The starting design is a 123-residue nanobody that lies across the β-sheet of small ribosomal subunit protein bS6 from Clostridium botulinum, holding on with CDR2 and CDR3.

Target sequence: MRKYETVFILNPALDEEGYKANVEKFKGVIENSGGTVDNVDLWGKRKLAYEVKKVSEGYYTLMNFTADTELPKELDRVFRITDTVIRHMIITQE

Starting nanobody: QVQLQESGGGLVQAGGSLRLSCAASGRTDSINAMGWFRQAPGKEREFVTAILVVFGPTNYADSVKGRFTISRDNAKNTAYLQMNSLKPEDTAVYYCAGSGSLRTRVESKYAYWGQGTQVTVSS

The predicted pose of the binder on its target:
């Protein structure tokens, strides 16, 4: 088990229920695959440093989680195929 | 093996402005956040502001919102702190810090620290 952090940015056109649904989806990917979500930090809407996918802002969420080395690979795959995700980043802590 | 170097501190009258710089060198690809902390005499060091390297979002302590602006030049690995409308209460040693963590407000997550630069705001 290793500690990881992720930040992901959701399409700003979503409403509040859409943001919550997406956050719960990615928490579920972690928890259903044997990981533990240690922290969720909802930063909310922020301007992007530059335009991404024709948008100039996005809804930022940070999560800290503990998992084996395979789970980040699955989470990365789910982020990549989820149209509501503009950008994401997963890093190993320690 | 990251080195941080602050510059731009000094003495300024209340209501004035200063711009601090923090240049990062070495293994800078291990930094995911750059931040500023400050410590006034006799007080604990406190979070001022931070910026995420990759996406650029910023966080500010409530006491500096609307007066301070953090920015970053990714090509130079340099963070800047524009401090406007300075108050005597802003007098402190200002530290640049770097973190591998995305948790920008958590001081214990910052592994790299500059030497600090004195900012003194006179009335």
């Amino acid at each position: 088990m290793r500690k990881y952090e992720t930040v992901f940015i959701l399409n700003p056109a979503l409403d509040e229920e859409g943001y919550k649904a997406n956050v719960e989806k990615f928490k579920g990917v972690i928890e259903n695959s044997g990981g533990t979500v240690d922290n969720v930090d909802l930063w909310g809407k922020r301007k992007l440093a530059y335009e991404v996918k024709k948008v100039s802002e996005g809804y930022y969420t940070l999560m800290n989680f503990t998992a084996d080395t395979e789970l980040p690979k699955e989470l990365d795959r789910v982020f990549r195929i989820t149209d509501t995700v503009i950008r994401h980043m997963i890093i190993t802590q320690e | 093996q990251v080195q941080l170097q602050e510059s731009g501190g000094g003495l300024v009258q209340a209501g004035g402005s200063l711009r601090l710089s923090c240049a990062a060198s070495g293994r800078t690809d291990s930094i995911n956040a750059m931040g500023w902390f400050r410590q006034a005499p006799g007080k604990e060091r406190e979070f001022v502001t931070a910026i995420l390297v990759v996406f650029g979002p910023t966080n500010y302590a409530d006491s500096v919102k609307g007066r301070f602006t953090i920015s970053r030049d990714n090509a130079k690995n340099t963070a800047y702190l524009q401090m406007n409308s300075l108050k005597p209460e802003d007098t402190a040693v200002y530290y640049c810090a770097g973190s591998g963590s995305l948790r920008t407000r958590v001081e214990s997550k910052y592994a790299y620290w500059g030497q600090g630069t004195q900012v003194t705001v006179s009335s």

Numbering runs sequentially along each chain, not by an antibody scheme. The structures and binding outcomes here all come from computation, not experiment.

In CDR2, Phe55 rests among target Val7, Ile9, Tyr60, Arg87, His88 and Met89, with Val54 also against Met89. The binder's Leu52, Pro57 and Asn59 gather around target Trp43. In CDR3, Leu102 covers target Glu5, Thr6, Val7, Leu62 and Ile91. Its backbone and the neighbouring Ser101 hydrogen-bond to Glu5, while the Gly100 backbone bonds to target Gln93. Each mutant is compared with its parent, the best design up to that point.

The first mutant changes serine 101 to histidine and leucine 102 to tyrosine, and predicted affinity decreases sharply. No reliable binding mode emerges. Larger rings may disturb the hydrogen bonds to target Glu5, or the tyrosine hydroxyl may sit badly in a hydrophobic patch, but the two substitutions cannot be separated.

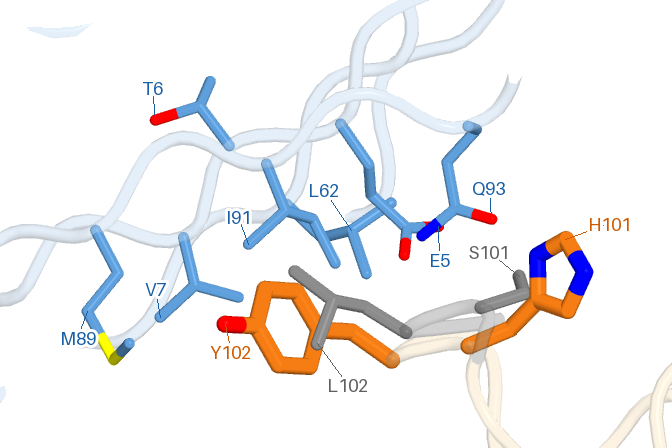
Leucine 102 to tyrosine and serine 101 to histidine near target Glu5, Val7 and Ile91, with old side chains gray, new ones orange and target residues blue. The close-ups each come from a single predicted structure, whose polar contacts are dashed; a bond that most other predictions lack is treated as absent in the text.

Phenylalanine 55 to glycine is expected to reduce affinity. The complex can no longer be placed with confidence. Glycine leaves nothing to cover target Val7, Ile9 and Met89, which suggests that CDR2 depends on a side chain here as an anchor.

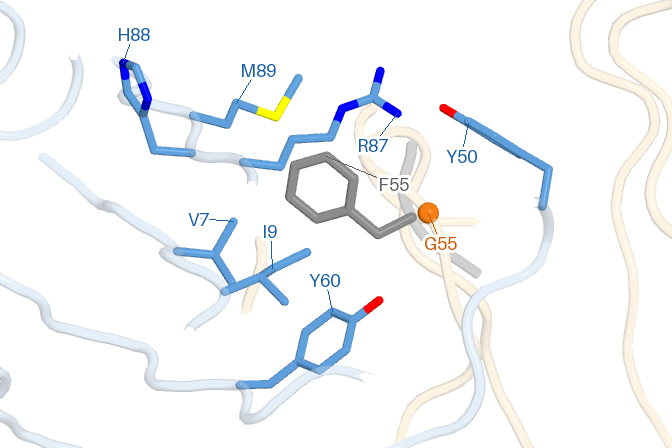
Phenylalanine 55 to glycine, with target Val7, Ile9, Tyr60 and Met89.

Combining leucine 52 to arginine, phenylalanine 55 to proline, proline 57 to glycine and asparagine 59 to methionine scores far below the parent. Again the pose is uncertain. The ring at 55 goes, along with all the CDR2 side chains against target Trp43, so no single substitution can be blamed.

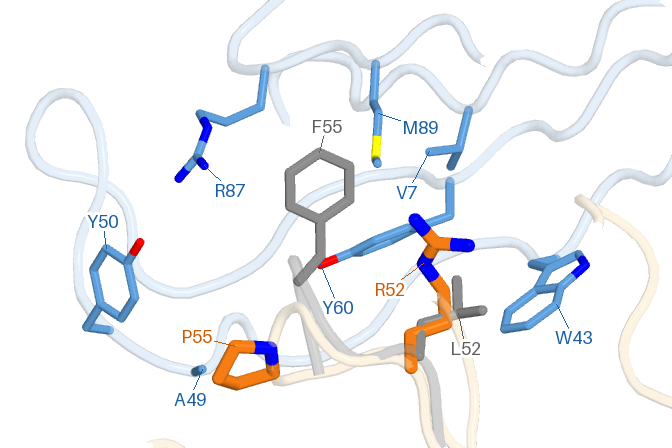
Phenylalanine 55 to proline and leucine 52 to arginine, laid onto the parent's pose beside target Val7, Trp43 and Tyr60.

Asparagine 32 to glutamine, valine 54 to threonine, serine 101 to glutamine and arginine 103 to tyrosine are together predicted to be very damaging. In the parent, Ser101 bonds to target Glu5, Val54 meets Met89 and Arg103 lies against Asn64. The mutant has no dependable pose to show which change matters.

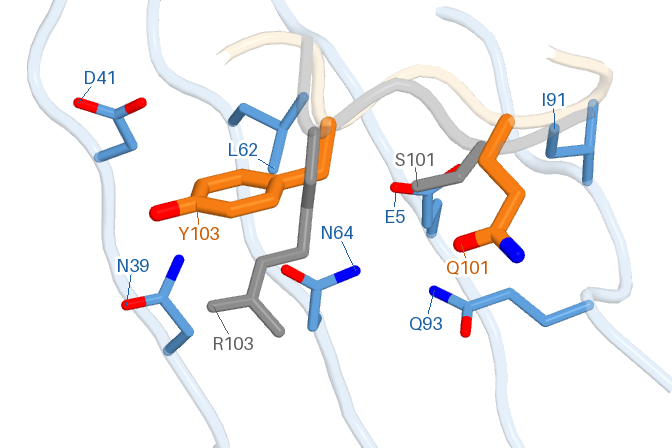
Arginine 103 to tyrosine and serine 101 to glutamine, with target Glu5, Leu62 and Asn64.

With proline 57 to glycine and leucine 102 to phenylalanine, predicted affinity increases greatly. Phe102 keeps the leucine's contacts and also reaches target Met89. Gly57 only grazes target Trp43, Arg46 and Tyr60, where proline sat firmly, yet its neighbours settle in: binder Leu52 now meets Tyr60, and the Phe55 backbone hydrogen-bonds to it. Val54 loosens from Met89. A more pliable CDR2 or the larger ring could account for the gain, and both substitutions pass into the new parent.

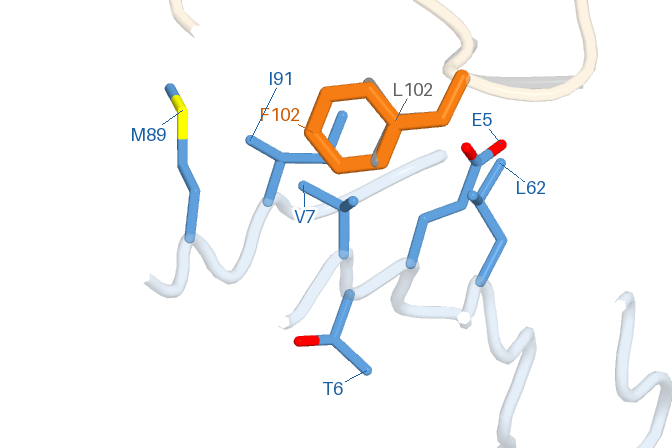
Leucine 102 to phenylalanine, with target Glu5, Val7, Leu62, Met89 and Ile91.

Leucine 52 to threonine with glycine 100 to aspartate is expected to reduce affinity severely. No trustworthy pose remains. Threonine may be too short and polar to bridge target Trp43 and Tyr60, and the aspartate brings negative charge to a loop that binds target Glu5. Either could be responsible.

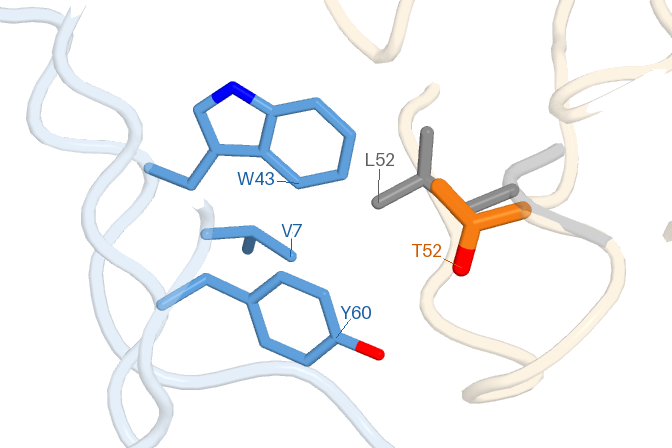
Leucine 52 to threonine, with target Val7, Trp43 and Tyr60.

The next mutant takes asparagine 32 to histidine, valine 54 to aspartate, glycine 100 to arginine and alanine 111 to valine, and it scores above the parent. In CDR1, His32 rests on target Ile91, which asparagine only brushed. Asp54 makes firm contact with target Met89, and binder Arg103 gains target Leu62. Arg100 only skims Ile91 and Gln93, without glycine's backbone bond in this model, and Val111 makes no lasting contact. The credit cannot be divided, and all four are carried forward.

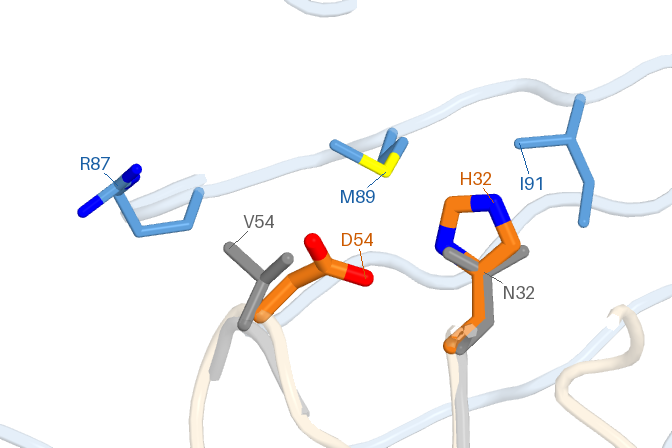
Valine 54 to aspartate and asparagine 32 to histidine, with target Arg87, Met89 and Ile91.

Changing leucine 52 to isoleucine lowers predicted affinity. Both side chains touch target Trp43 and Tyr60, so the contacts do not explain the loss. Branching closer to the backbone may fit these rings less well.

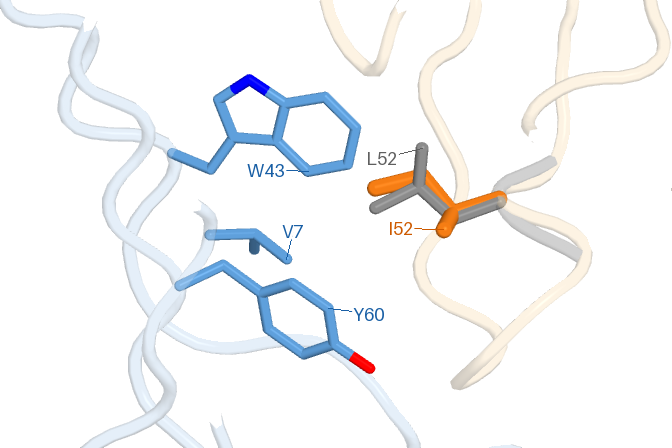
Leucine 52 to isoleucine, with target Val7, Trp43 and Tyr60.

Phenylalanine 55 to methionine, glycine 57 to aspartate, serine 101 to phenylalanine and threonine 104 to phenylalanine together score far below the parent. In the current parent's model, the backbones of binder Phe55 and Gly57 hydrogen-bond to those of target Ala49 and Lys47. Both bonds disappear. Met55 also loses target Ile9 and His88, Phe101 cannot replace serine's bond to target Glu5, and binder Asn59 lets go of Trp43 and Arg46. New contacts, including an Asp57 bond to target Tyr60 and an Arg103 salt bridge to Glu5, apparently do not compensate.

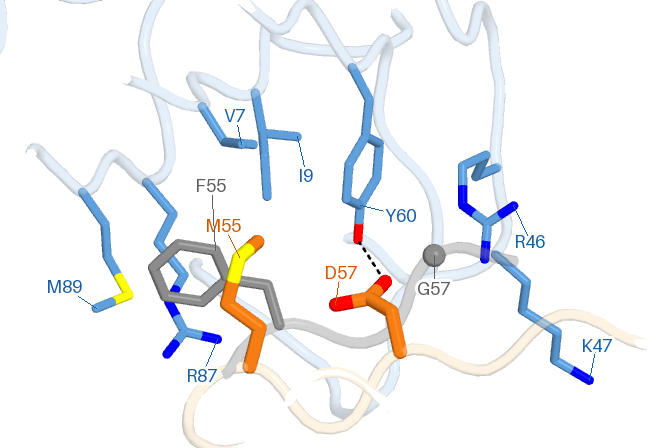
Phenylalanine 55 to methionine and glycine 57 to aspartate, with target Ile9, Lys47, Tyr60 and Met89.

Serine 30 to glycine, histidine 32 to tyrosine, aspartate 54 to valine and phenylalanine 102 to leucine are predicted to be tolerated, scoring about level with the parent. Leu102 gives up target Met89, but Tyr32 reaches it while keeping Ile91, which may balance the loss. Val54 meets Met89 as aspartate did, position 30 stays out of the interface, and binder Arg103 leaves target Leu62. The parent is retained.

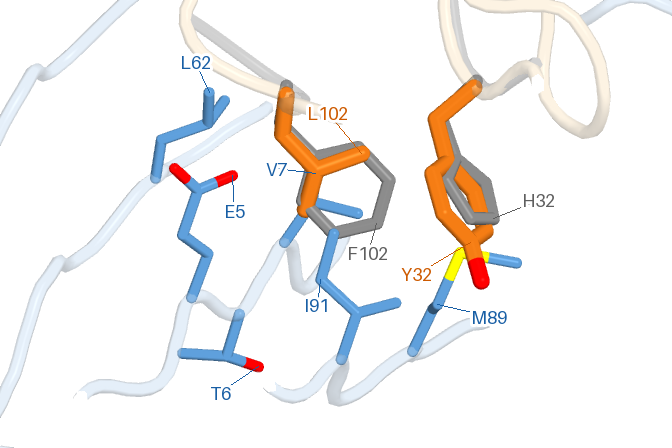
Phenylalanine 102 to leucine and histidine 32 to tyrosine, with target Val7, Met89 and Ile91.

Leucine 52 to valine brings a large decrease in predicted affinity. The shorter side chain keeps target Trp43 but no longer reaches Tyr60. Binder Arg103 also loses target Asn64, while a new bond from binder Asn74 to target Tyr50 hints at a shifted pose. Taken with isoleucine, this suggests that position 52 needs both leucine's reach and its shape.

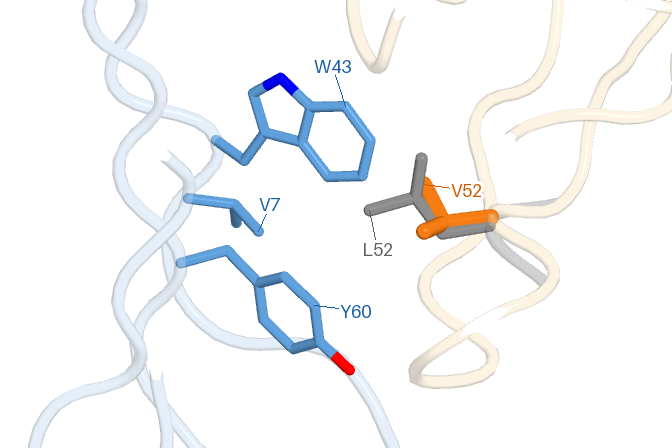
Leucine 52 to valine, with target Val7, Trp43 and Tyr60.

Serine 30 to glycine, histidine 32 to leucine, aspartate 54 to valine and phenylalanine 102 to leucine are expected to reduce affinity. This mutant differs from the Tyr32 version only at position 32. Leu32 touches target Ile91 but not Met89, so nothing replaces the contact lost at 102. In this background, tyrosine's larger, flat side chain seems the better fit.

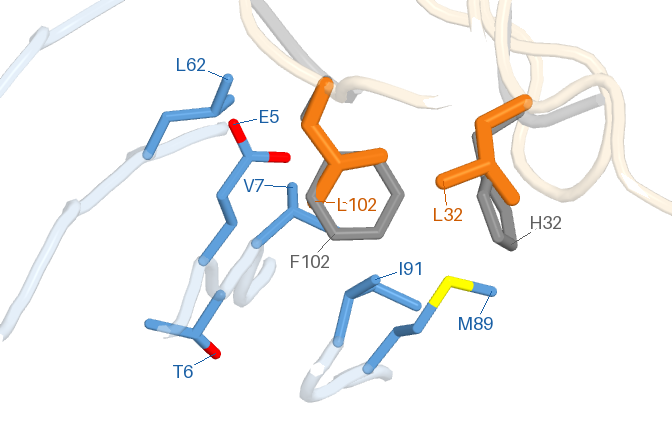
Phenylalanine 102 to leucine and histidine 32 to leucine, with target Val7, Met89 and Ile91.

Phenylalanine 55 to leucine is predicted to be advantageous. Leucine gives up target His88 but keeps Val7, Ile9, Arg87 and Met89, along with the backbone bonds to Ala49 and Tyr60. Binder Leu52 now reaches Val7 and the Gly57 backbone bonds to Tyr60, although Arg103 leaves target Asn64. A more compact hydrophobic anchor probably lets CDR2 seat more closely. This mutant becomes the parent.

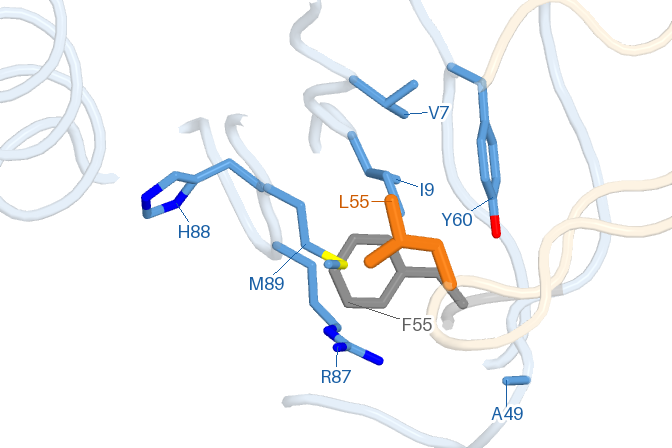
Phenylalanine 55 to leucine, with target Val7, Ile9, His88 and Met89.

With glycine 57 to serine, predicted affinity decreases steeply. Serine gains a hydrogen bond to target Arg46 but loses glycine's backbone bonds to Lys47 and Tyr60. The disruption spreads: binder Leu55 loses its bond to target Ala49, and Leu52 lifts off Val7 and Tyr60. Even a small side chain appears incompatible with this loop's close fit.

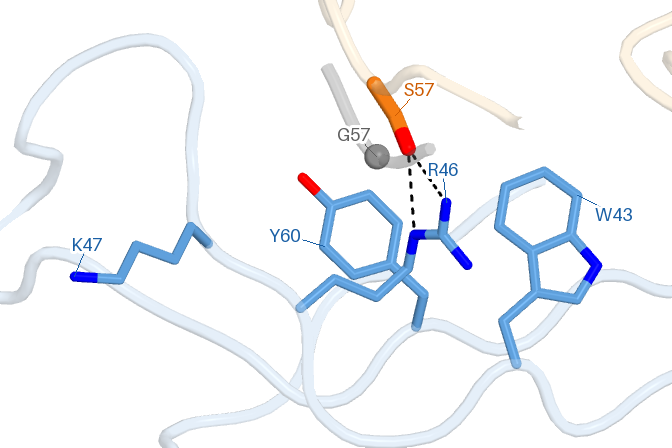
Glycine 57 to serine, with target Arg46, Lys47 and Tyr60.

Aspartate 54 to glutamate, leucine 55 to threonine, glycine 56 to serine and serine 101 to asparagine are jointly predicted to be highly damaging. Glu54 preserves aspartate's contacts, and position 56 remains marginal. Thr55, however, loses target Val7, Met89 and the Ala49 bond, and Asn101 fails to bond to target Glu5. The binder's backbone bonds from Gly57 to Lys47 and from Arg100 to Gln93 also go. Both loops loosen, so the cause may be shared.

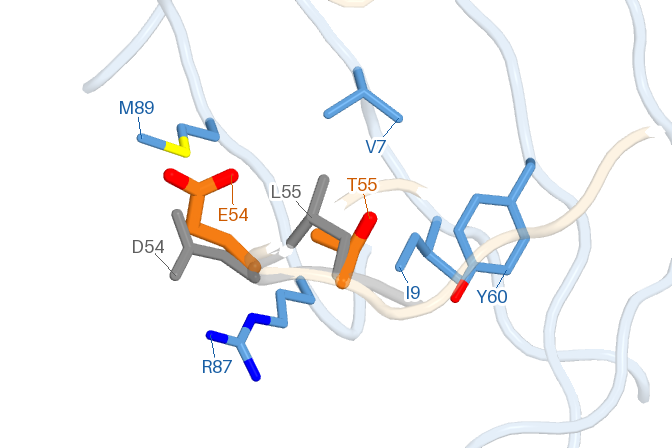
Leucine 55 to threonine and aspartate 54 to glutamate, with target Val7, Ile9, Arg87 and Met89.

Phenylalanine 102 to leucine on its own leaves predicted affinity essentially unchanged. Leucine loses target Leu62 and Met89, and binder Leu52 and Arg100 lose their holds on Tyr60 and Gln93. Still, the backbone bond to target Glu5 and the cover over Val7 and Ile91 survive, and these may be what counts. The parent keeps phenylalanine.

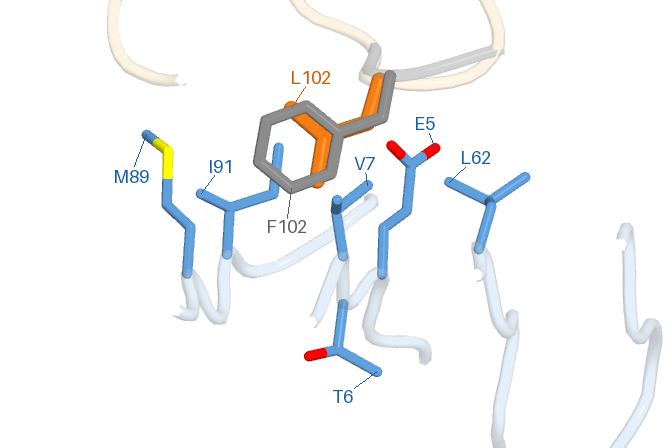
Phenylalanine 102 to leucine, with target Glu5, Val7, Leu62, Met89 and Ile91.

Asparagine 59 to leucine scores below the parent. It trades a hydrogen bond to target Arg46 for nonpolar contact with Trp43. Beside a charged arginine, the polar partner appears to be worth more.

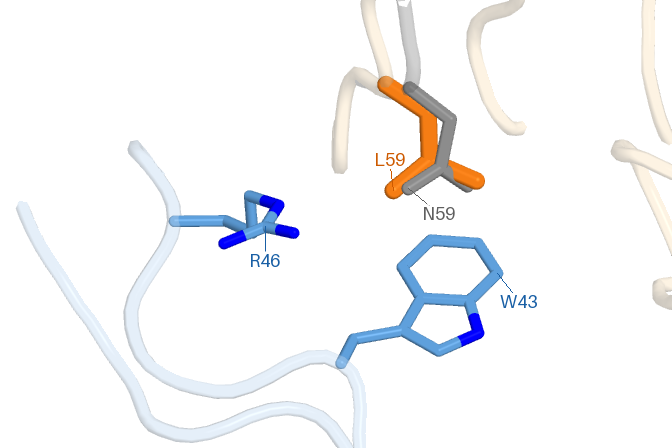
Asparagine 59 to leucine, with target Trp43 and Arg46.

Returning glycine 57 to proline is expected to reduce affinity greatly. Proline touches target Tyr60, but the backbone bonds to Lys47 and Tyr60 vanish, and binder Leu52 and Leu55 lose the same contacts as with serine. Proline restricts the backbone and has no amide hydrogen to donate. Since reverting 102 changes little, glycine was probably the main source of the gain when the two arrived together.

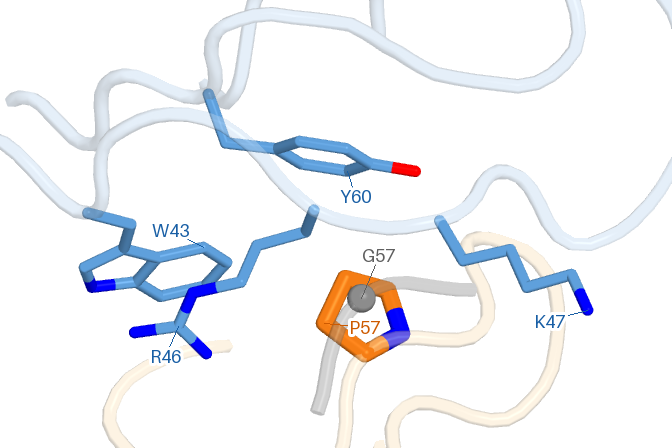
Glycine 57 to proline, with target Trp43, Arg46, Lys47 and Tyr60.

The best design overall is therefore the Leu55 mutant, which has a confidently modelled interface and scores far above the start. It carries His32, Asp54, Leu55, Gly57, Arg100, Phe102 and Val111 in place of the original residues.

Final nanobody: QVQLQESGGGLVQAGGSLRLSCAASGRTDSIHAMGWFRQAPGKEREFVTAILVDLGGTNYADSVKGRFTISRDNAKNTAYLQMNSLKPEDTAVYYCAGSRSFRTRVESKYVYWGQGTQVTVSS

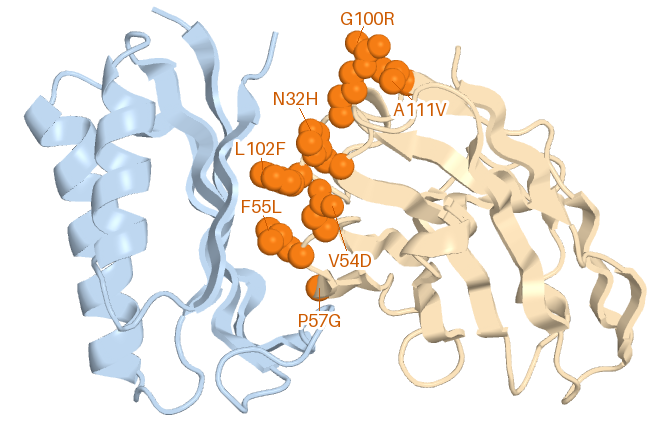
The final complex, with the target pale blue, the binder pale orange and side chains that differ from the start as orange spheres.

Against this target, the predictions favor hydrophobic side chains fitted to the sheet, bordered by hydrogen bonds that often come from the backbone. CDR2 is especially demanding. Position 52 prefers leucine, spanning target Val7, Trp43 and Tyr60. Position 55 needs a substantial hydrophobic anchor over target Val7, Ile9 and Met89, with leucine ahead of phenylalanine. Glycine at 57 lets the loop bond to the target backbone at Lys47 and Ala49, and asparagine at 59 supplies a polar partner for target Arg46.

In CDR3, position 102 accepts phenylalanine or leucine over target Val7 and Ile91, with its backbone bonded to Glu5. Ser101 also bonds to Glu5 and seems worth keeping, although it was only ever replaced alongside other residues. In CDR1, the higher-scoring designs have a histidine or tyrosine ring at 32, against target Ile91.

The predictions argue against β-branched residues at 52, stripping the side chain from 55, adding one at 57, and exchanging the hydrogen bond at 59 for hydrophobic contact. A new side-chain contact is unlikely to help if it displaces the backbone bonds that seat CDR2.